Side-chain preferences of a minibinder against a carbohydrate sulfotransferase

The binder covers a mixed surface on a carbohydrate sulfotransferase: a loop rich in hydrophobic residues, neighbouring strands, and helices bearing both aromatic and charged side chains. The binder has 77 residues and three helices. All structures and changes in binding described here are computed predictions, and none has been measured.

Target sequence: MQSEKCCPKFDPAPWQEKRFDWHDKLFVKDHVFTLFYMPITFGRTVKRMLKKLEASDATCQDNMILSDHTSKWNMDLYMAVDKPLKDAENVTFNGHMLSKVYEGPYKDTGKWCNDFETFAGEHKLNINQWFMWYTTCPKCAKKYGKNYVAILGKTNYLL

Starting binder: NDDDDDDRSSSRHGHRKFFELMEKFFDLLKKLGGGEDPDELFAAFFFDDDGDYPDEDSPAVRRLIVLYLQFLRELLQ

The predicted pose of the binder on its target:
Amino acid sequence: MQSEKCCPKFDPAPWQEKRFDWHDKLFVKDHVFTLFYMPITFGRTVKRMLKKLEASDATCQDNMILSDHTSKWNMDLYMAVDKPLKDAENVTFNGHMLSKVYEGPYKDTGKWCNDFETFAGEHKLNINQWFMWYTTCPKCAKKYGKNYVAILGKTNYLL
Amino acid sequence: NDDDDDDRSSSRHGHRKFFELMEKFFDLLKKLGGGEDPDELFAAFFFDDDGDYPDEDSPAVRRLIVLYLQFLRELLQ
């Protein structure tokens, strides 16, 4: 991954208030131990996934790593990849996706989740699964002057 | 609502609980830490200063874990 001066600048345009369909979009899945929701092994898990990426000569598409807080004790991570990785849990996503990009401090993420639900309702979509995409490290956020968090939702139409 | 303590989780429930706890934790750290930026503290779970991914062997992550355990002890009594 980029460990030089800054991570790649996040471009919100492809993800800002978008609806799109994924057809067998390829991810590598792993898990993070959370201690009462706090992600304890996040870095260890990402490093493990990146080693598998490098070992397979693959790329992380759009630098996308999606997080799903599934319980007090677990967070699933999904890294988008261009081809299956060796010794990894390869999975595919299918379905109608909704995305919206938020800019600002992390303390506002609860408000952003509320907004994302309202946004889904405006499109008559029910959100089946939520993903948070944390795009920007603090150093890069200062350099770019912005911090973006994207919320993606796997959806279906309201009944 | 009040019955969401059953530990069964949906994607939405887990994210909301995480953000609620983090907000309270960072409010406590701001009062105790003497002005540390809450966004930088939150980001330390995911990134170091060079954009790398620190793990629980990192001193910064270990300190955050200790502070979080103290926070949980007070929160849960």
């Amino acid at each position: 991954m980029q460990s030089e001066k800054c991570c790649p600048k996040f471009d919100p345009a492809p993800w800002q208030e978008k609806r799109f369909d994924w057809h067998d979009k390829l991810f590598v899945k792993d898990h993070v131990f959370t201690l009462f929701y706090m992600p304890i092994t996040f870095g260890r898990t990402v490093k493990r996934m990146l080693k598998k990426l490098e070992a397979s000569d693959a790329t992380c598409q759009d630098n996308m790593i999606l997080s799903d807080h599934t319980s007090k004790w677990n967070m699933d991570l999904y890294m988008a990849v261009d081809k299956p990785l060796k010794d990894a849990e390869n999975v595919t996503f299918n379905g109608h996706m909704l995305s919206k990009v938020y800019e600002g401090p992390y303390k506002d993420t609860g408000k952003w989740c509320n907004d994302f639900e309202t946004f889904a309702g405006e499109h008559k979509l029910n959100i089946n699964q939520w993903f948070m995409w944390y795009t920007t490290c603090p150093k890069c956020a200062k350099k770019y002057g912005k911090n973006y968090v994207a919320i993606l939702g796997k959806t279906n139409y309201l009944l | 609502n009040d019955d969401d303590d059953d530990d069964r989780s949906s994607s939405r429930h887990g994210h909301r609980k995480f953000f609620e706890l983090m907000e309270k934790f960072f409010d406590l750290l701001k009062k105790l830490g003497g002005g540390e930026d809450p966004d930088e503290l939150f980001a330390a779970f995911f990134f170091d200063d060079d954009g790398d991914y620190p793990d629980e062997d990192s001193p910064a992550v270990r300190r955050l874990i200790v502070l979080y355990l103290q926070f949980l002890r007070e929160l849960l009594q």

Each mutant is made from, and compared with, the reference, meaning the best design so far. Target residues are always introduced as such; all others belong to the binder.

1. The first mutant combines G14R and L21Y in helix 1 with the loop substitution P54V. G14 grazes target Y37 and H69, L21 rests on target F36 and Y37, and P54 skims target G43 and K47. The combination is predicted to be advantageous and becomes the reference. R14 lies against target Y37, H69 and T70, hydrogen-bonding to the backbone of the latter two, while Y21 meets target F36 and V54 stays peripheral. Covering the strand with a side chain may help, although no substitution is isolated.

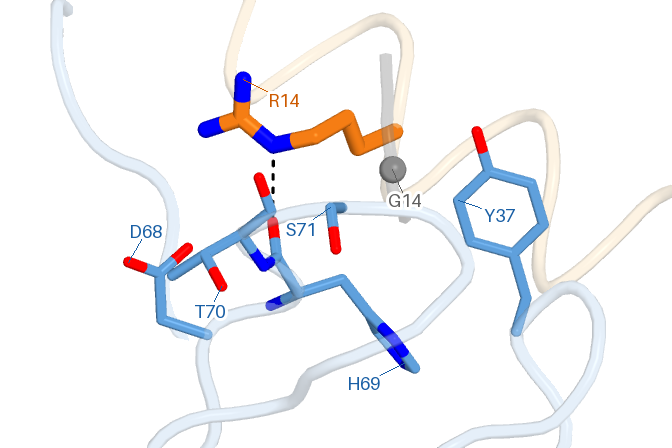
G14R beside target Y37, H69 and T70, with the old side chain gray, the new one orange and target residues blue. Here and below, any dashes link polar atoms that lie close in one sampled model; the text counts only contacts that most of the models share.

2. K17R alters a helix 1 contact with target Y37, and D49R reverses a loop charge just within reach of target K139. Both together are predicted to be tolerated, and the reference stands. The arginines reproduce the old contacts, suggesting that neither adds anything useful.

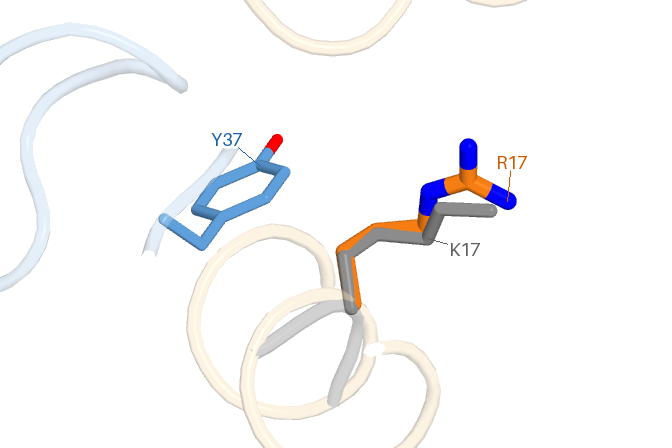
K17R beside target Y37.

3. D39E and A43L lengthen side chains in helix 2, where D39 contacts target P105 and Y106 and A43 meets target P138. Predicted to be advantageous, the pair is carried forward. E39 preserves the aspartate's contacts, including a hydrogen bond to the target Y106 backbone, while L43 spans target Y106 and P138. Extra hydrophobic packing against these rings is a plausible contributor.

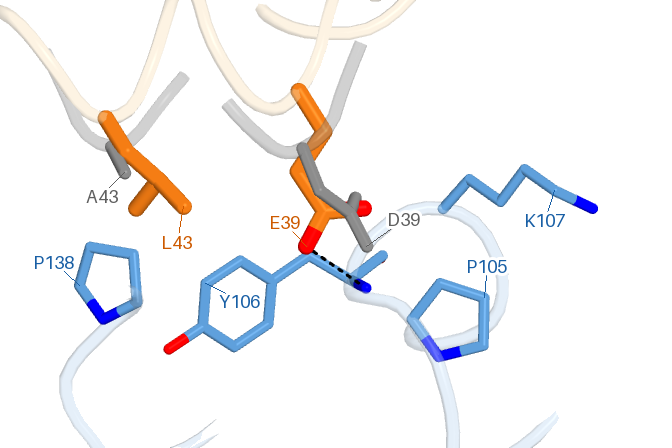
D39E and A43L near target P105, Y106 and P138.

4. S11I, R14S and Y21A in helix 1 accompany Y68V in helix 3. S11 hydrogen-bonds to the backbone of target W130, R14 to that of target H69 and T70, and Y68 to that of target L35 and F36; Y21 covers target F36 and Y37. The mutant is predicted to be severely damaging and is discarded. All those hydrogen bonds disappear, and A21 reaches only target Y37, so several losses probably add up.

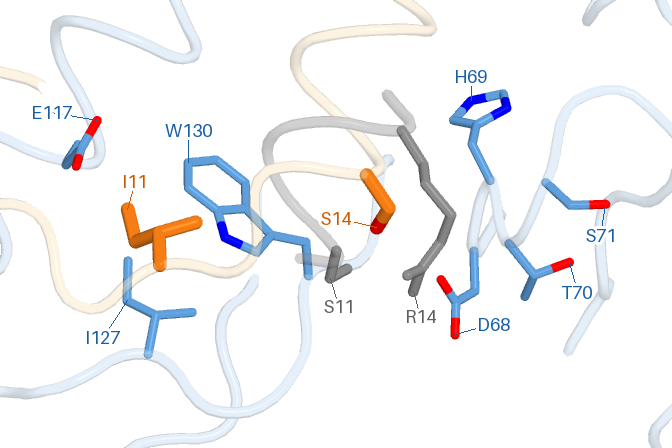
R14S and S11I near target H69, T70 and W130.

5. S11T branches the residue beside target Q129 and W130, while F46M replaces a helix 2 ring lying on target P39 and F42. This pair is predicted to be damaging and is not kept. T11 retains the serine's contacts, whereas M46 loses target P39, making the missing ring the likelier cause.

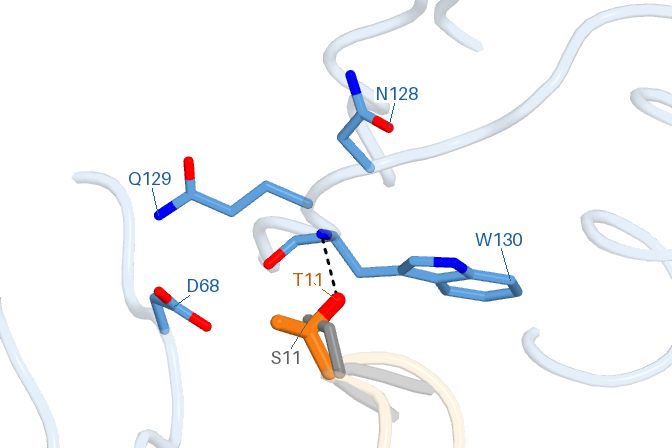
S11T beside target Q129 and W130.

6. E40P replaces a helix 2 glutamate that forms a salt bridge with target K142, and D52N neutralises a loop residue with no lasting target contact. The result is predicted to be advantageous, and both enter the reference. Neither new residue steadily touches the target, and the salt bridge is gone, so their contacts do not explain the gain.

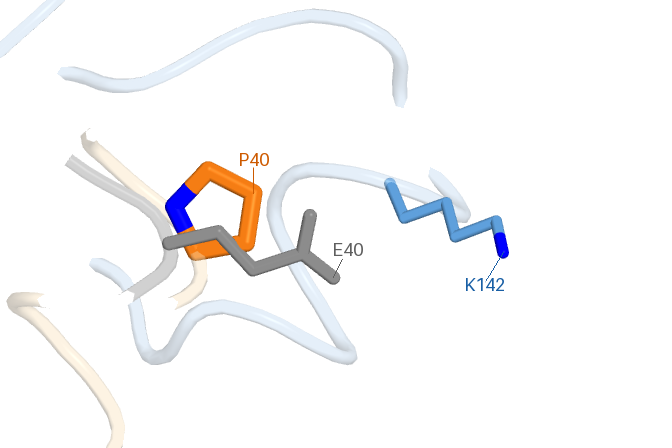
E40P near target K142.

7. This mutant carries F18L, F42R, F47A and L72V. F18 lies against target Y37, P39 and H69, F42 against target M38, F47 against target C137 and P138, and L72 against target L35 and F36. The set is predicted to be highly damaging and is dropped. The binder shifts, and these positions lose target P39, M38, C137 and L35 respectively. Thinner hydrophobic packing across the interface is the likely cause.

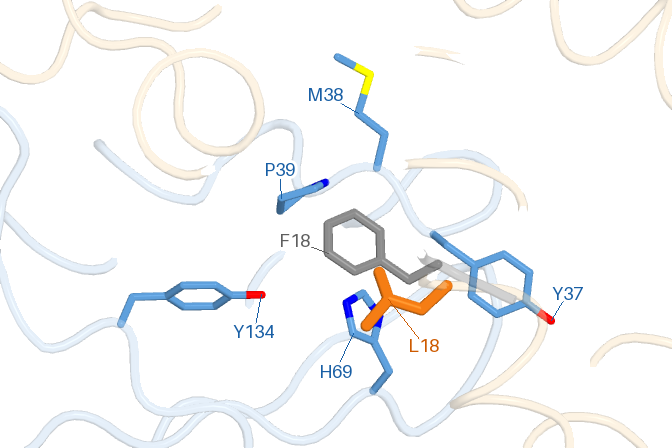
F18L near target Y37, P39 and H69.

8. In the loop before helix 3, N52D restores a charge that has no steady partner, and E56P replaces a glutamate that touches target T41 and pairs with target R44. These substitutions are predicted to be tolerated but are not adopted. P56 still touches both residues, so the lost salt bridge appears dispensable.

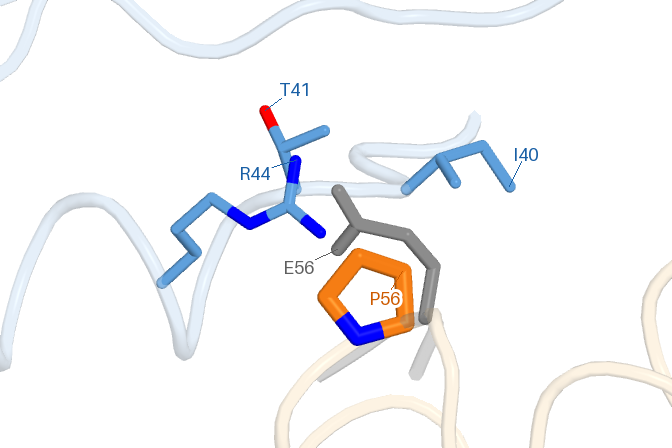
E56P beside target I40, T41 and R44.

9. R14L, Y21H and E23A in helix 1 are joined by E39I. R14 engages target H69 and T70, Y21 target F36 and Y37, and E39 target P105 and Y106, while E23 brushes target K107. The mutant is predicted to be damaging, leaving the reference unchanged. The binder moves; L14 and H21 still cover their sites and A23 meets target Y106, but I39 loses the glutamate's packing and backbone hydrogen bond. That loss or the movement may be responsible.

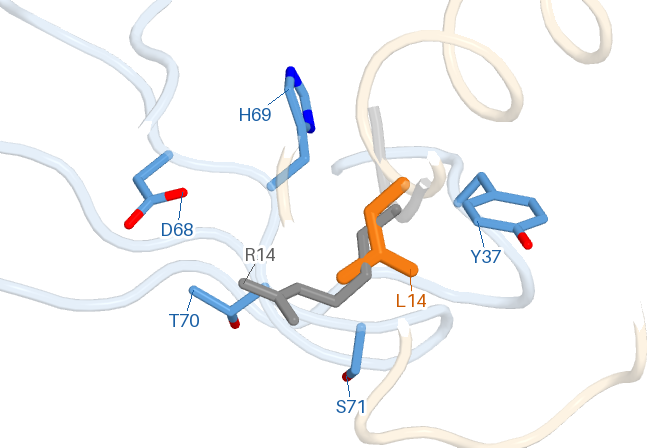
R14L beside target H69, T70 and S71.

10. R14H changes the residue bonded to the backbone of target H69 and T70, and D57Q neutralises a loop partner of target R44. The pair is predicted to be tolerated, without displacing the reference. H14 covers the same strand and hydrogen-bonds to target Y37 and T70, apparently standing in for arginine. Q57 only grazes target R44, suggesting that this salt bridge also matters little.

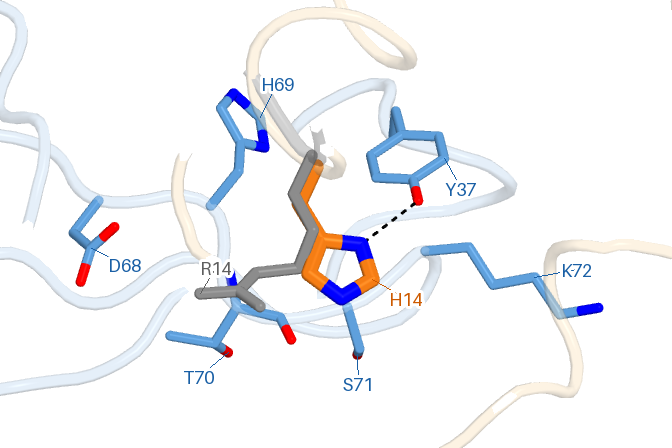
R14H among target Y37, H69, T70 and S71.

11. F46Y, V54K, V61A and L76F are made together. F46 sits on target P39 and F42, V54 skims target G43 and R44, V61 has no persistent contact, and L76 in helix 3 meets target F36. The combination is predicted to be advantageous and is retained. Y46 keeps the ring's packing and adds a hydrogen bond to the target P39 backbone, while F76 offers target F36 an aromatic partner. Either could contribute; K54 and A61 gain no contacts.

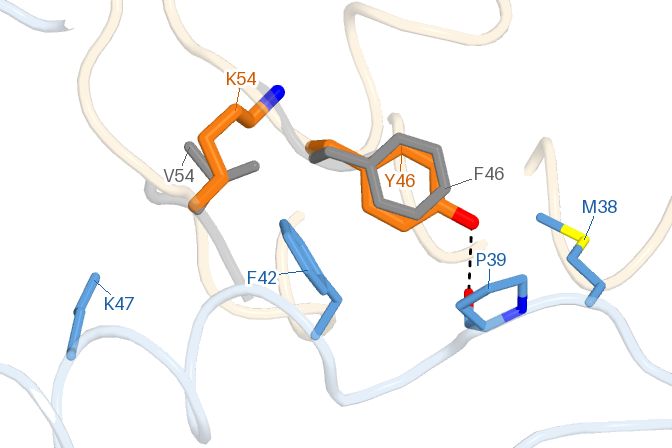
F46Y and V54K near target P39, F42 and K47.

12. R14L, M22R and L69I replace residues that contact, respectively, target H69 and T70, target M38 and target L35. Predicted to be tolerated, they leave the reference in place. L14 lies along target H69 to S71 without hydrogen bonds, R22 bonds to target T109 and the target Y106 backbone, and I69 stays on target L35. The new contacts may offset those lost.

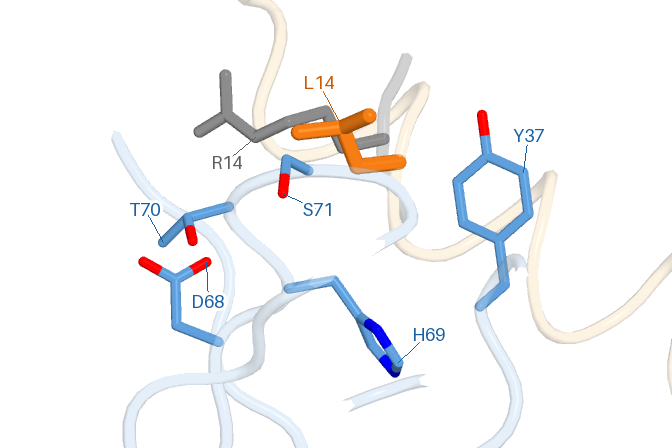
R14L near target Y37, H69 and T70.

13. L64A and Y68V shorten helix 3 side chains. Both original residues touch target M38, and Y68 also rests on target L35 and bonds to the backbone of target L35 and F36. The pair is predicted to be severely damaging and is set aside. A64 loses contact, while V68 keeps its packing partners but has no hydroxyl to bond with. Mutant 4 shares Y68V, which implicates the tyrosine without isolating it.

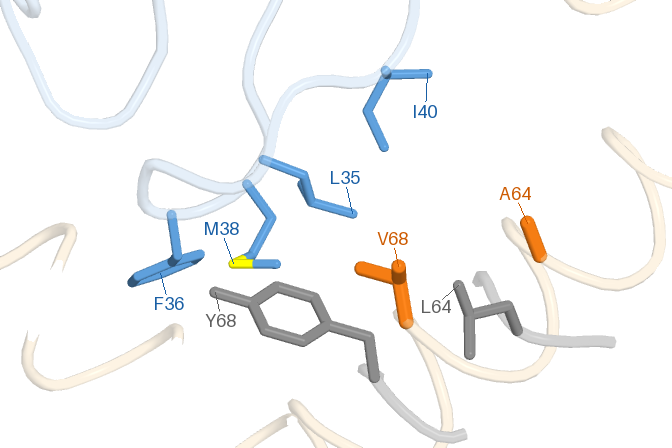
Y68V and L64A near target L35, F36 and M38.

14. R14L, at the contact with target H69 and T70, is now paired with F47Y, whose original ring lies on target C137 and P138. This mutant is predicted to be tolerated and is not carried forward. Y47 keeps the same partners, and L14 again covers target H69 to S71. Packing therefore seems sufficient at position 14, pointing to the other substitutions as the problem in mutant 9.

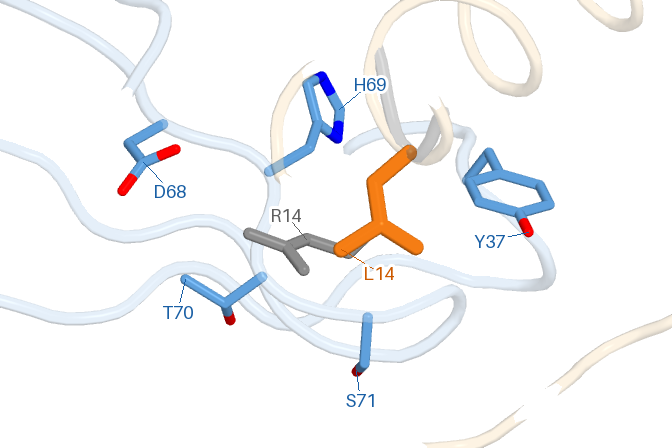
R14L alongside target D68 to S71.

15. S11G, R12Q, D50V and Y68I all alter residues that make polar contacts. S11 bonds to the target W130 backbone, R12 pairs with target E117, D50 makes a backbone hydrogen bond with target K139, and Y68 bonds to target L35 and F36. The set is predicted to be highly damaging and is rejected. No reliable bound arrangement emerges, so new contacts cannot be assigned; removing several anchors at once may be the reason.

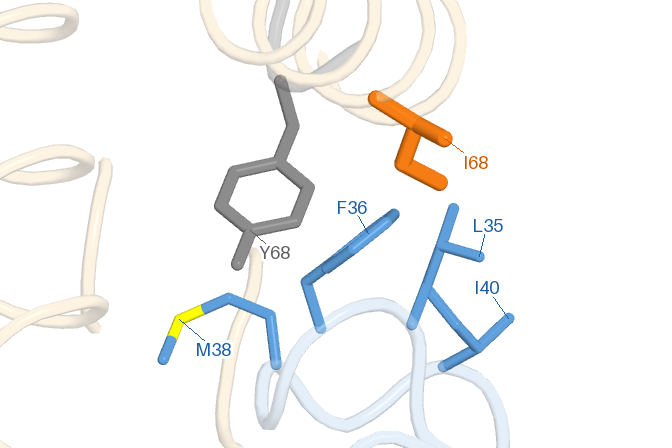
Y68I near target L35, F36 and M38.

16. This mutant combines R16S, Y46M, Y53M and F76G. R16 bonds to target N114 and E117, Y46 engages target P39 and F42, Y53 lies along the target helix from F42 to L50, and F76 meets target F36. The outcome is predicted to be severely damaging, and the reference stays. M53 retains only target F42, and the other new residues lose steady contact. The loss of broad aromatic surfaces is a likely explanation.

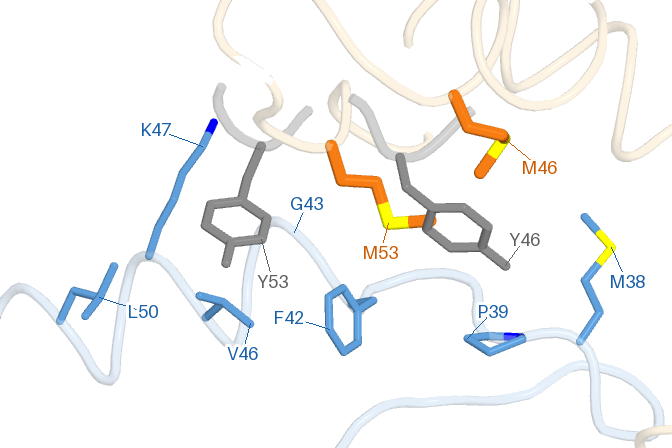
Y53M and Y46M near target P39, F42, V46 and L50.

17. R16M replaces the partner of target N114 and E117, and F42M the ring on target M38. Together they are predicted to be tolerated, and the reference is kept. M16 only brushes target G110, C113 and N114, and M42 scarcely reaches target M38. Both original contacts thus seem secondary, which suggests that mutant 16 suffers mainly from its missing rings.

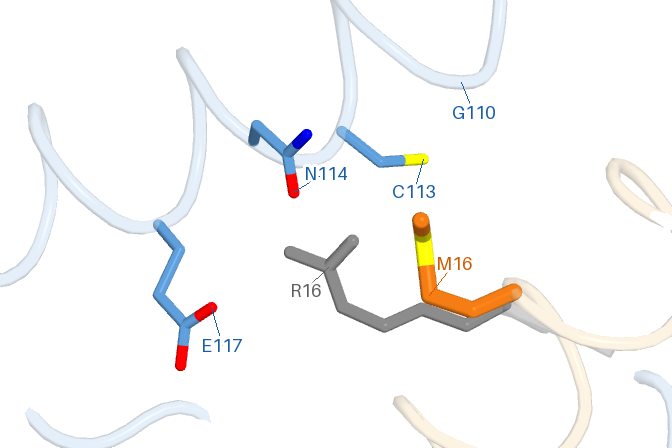
R16M beside target G110, C113, N114 and E117.

The best design overall is mutant 11, which carries G14R, L21Y, D39E, E40P, A43L, F46Y, D52N, P54K, V61A and L76F. Relative to the start, this set is predicted to be strongly advantageous, and its interface is modelled with confidence.

Final binder: NDDDDDDRSSSRHRHRKFFEYMEKFFDLLKKLGGGEDPEPLFLAFYFDDDGNYKDEDSPAARRLIVLYLQFLRELFQ

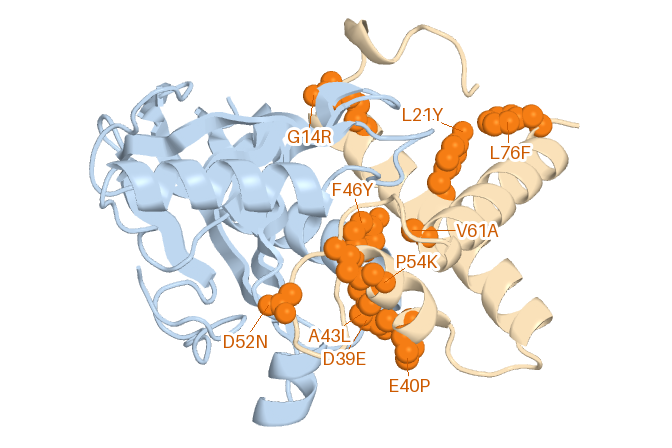
The final complex, with the target pale blue, the binder pale orange and side chains that differ from the start as orange spheres.

The predictions favour a binder that surrounds the hydrophobic target loop L35 to I40, and the helix after it, with large side chains: aromatics at positions 18, 21, 53 and 76, and tyrosines at 46 and 68, whose rings pack while their hydroxyls can reach the target backbone. They also favour leucine at 43 with glutamate at 39 beside target Y106. At position 14, arginine, histidine and leucine all appear able to cover target H69 and T70, and either phenylalanine or tyrosine suits position 47. The salt bridges from positions 16, 40, 56 and 57 each appear expendable. The predictions disfavour valine or isoleucine at 68, methionine at 46, and trimming several hydrophobic contacts at once. Because every mutant combines substitutions, these assignments to single positions remain inferences.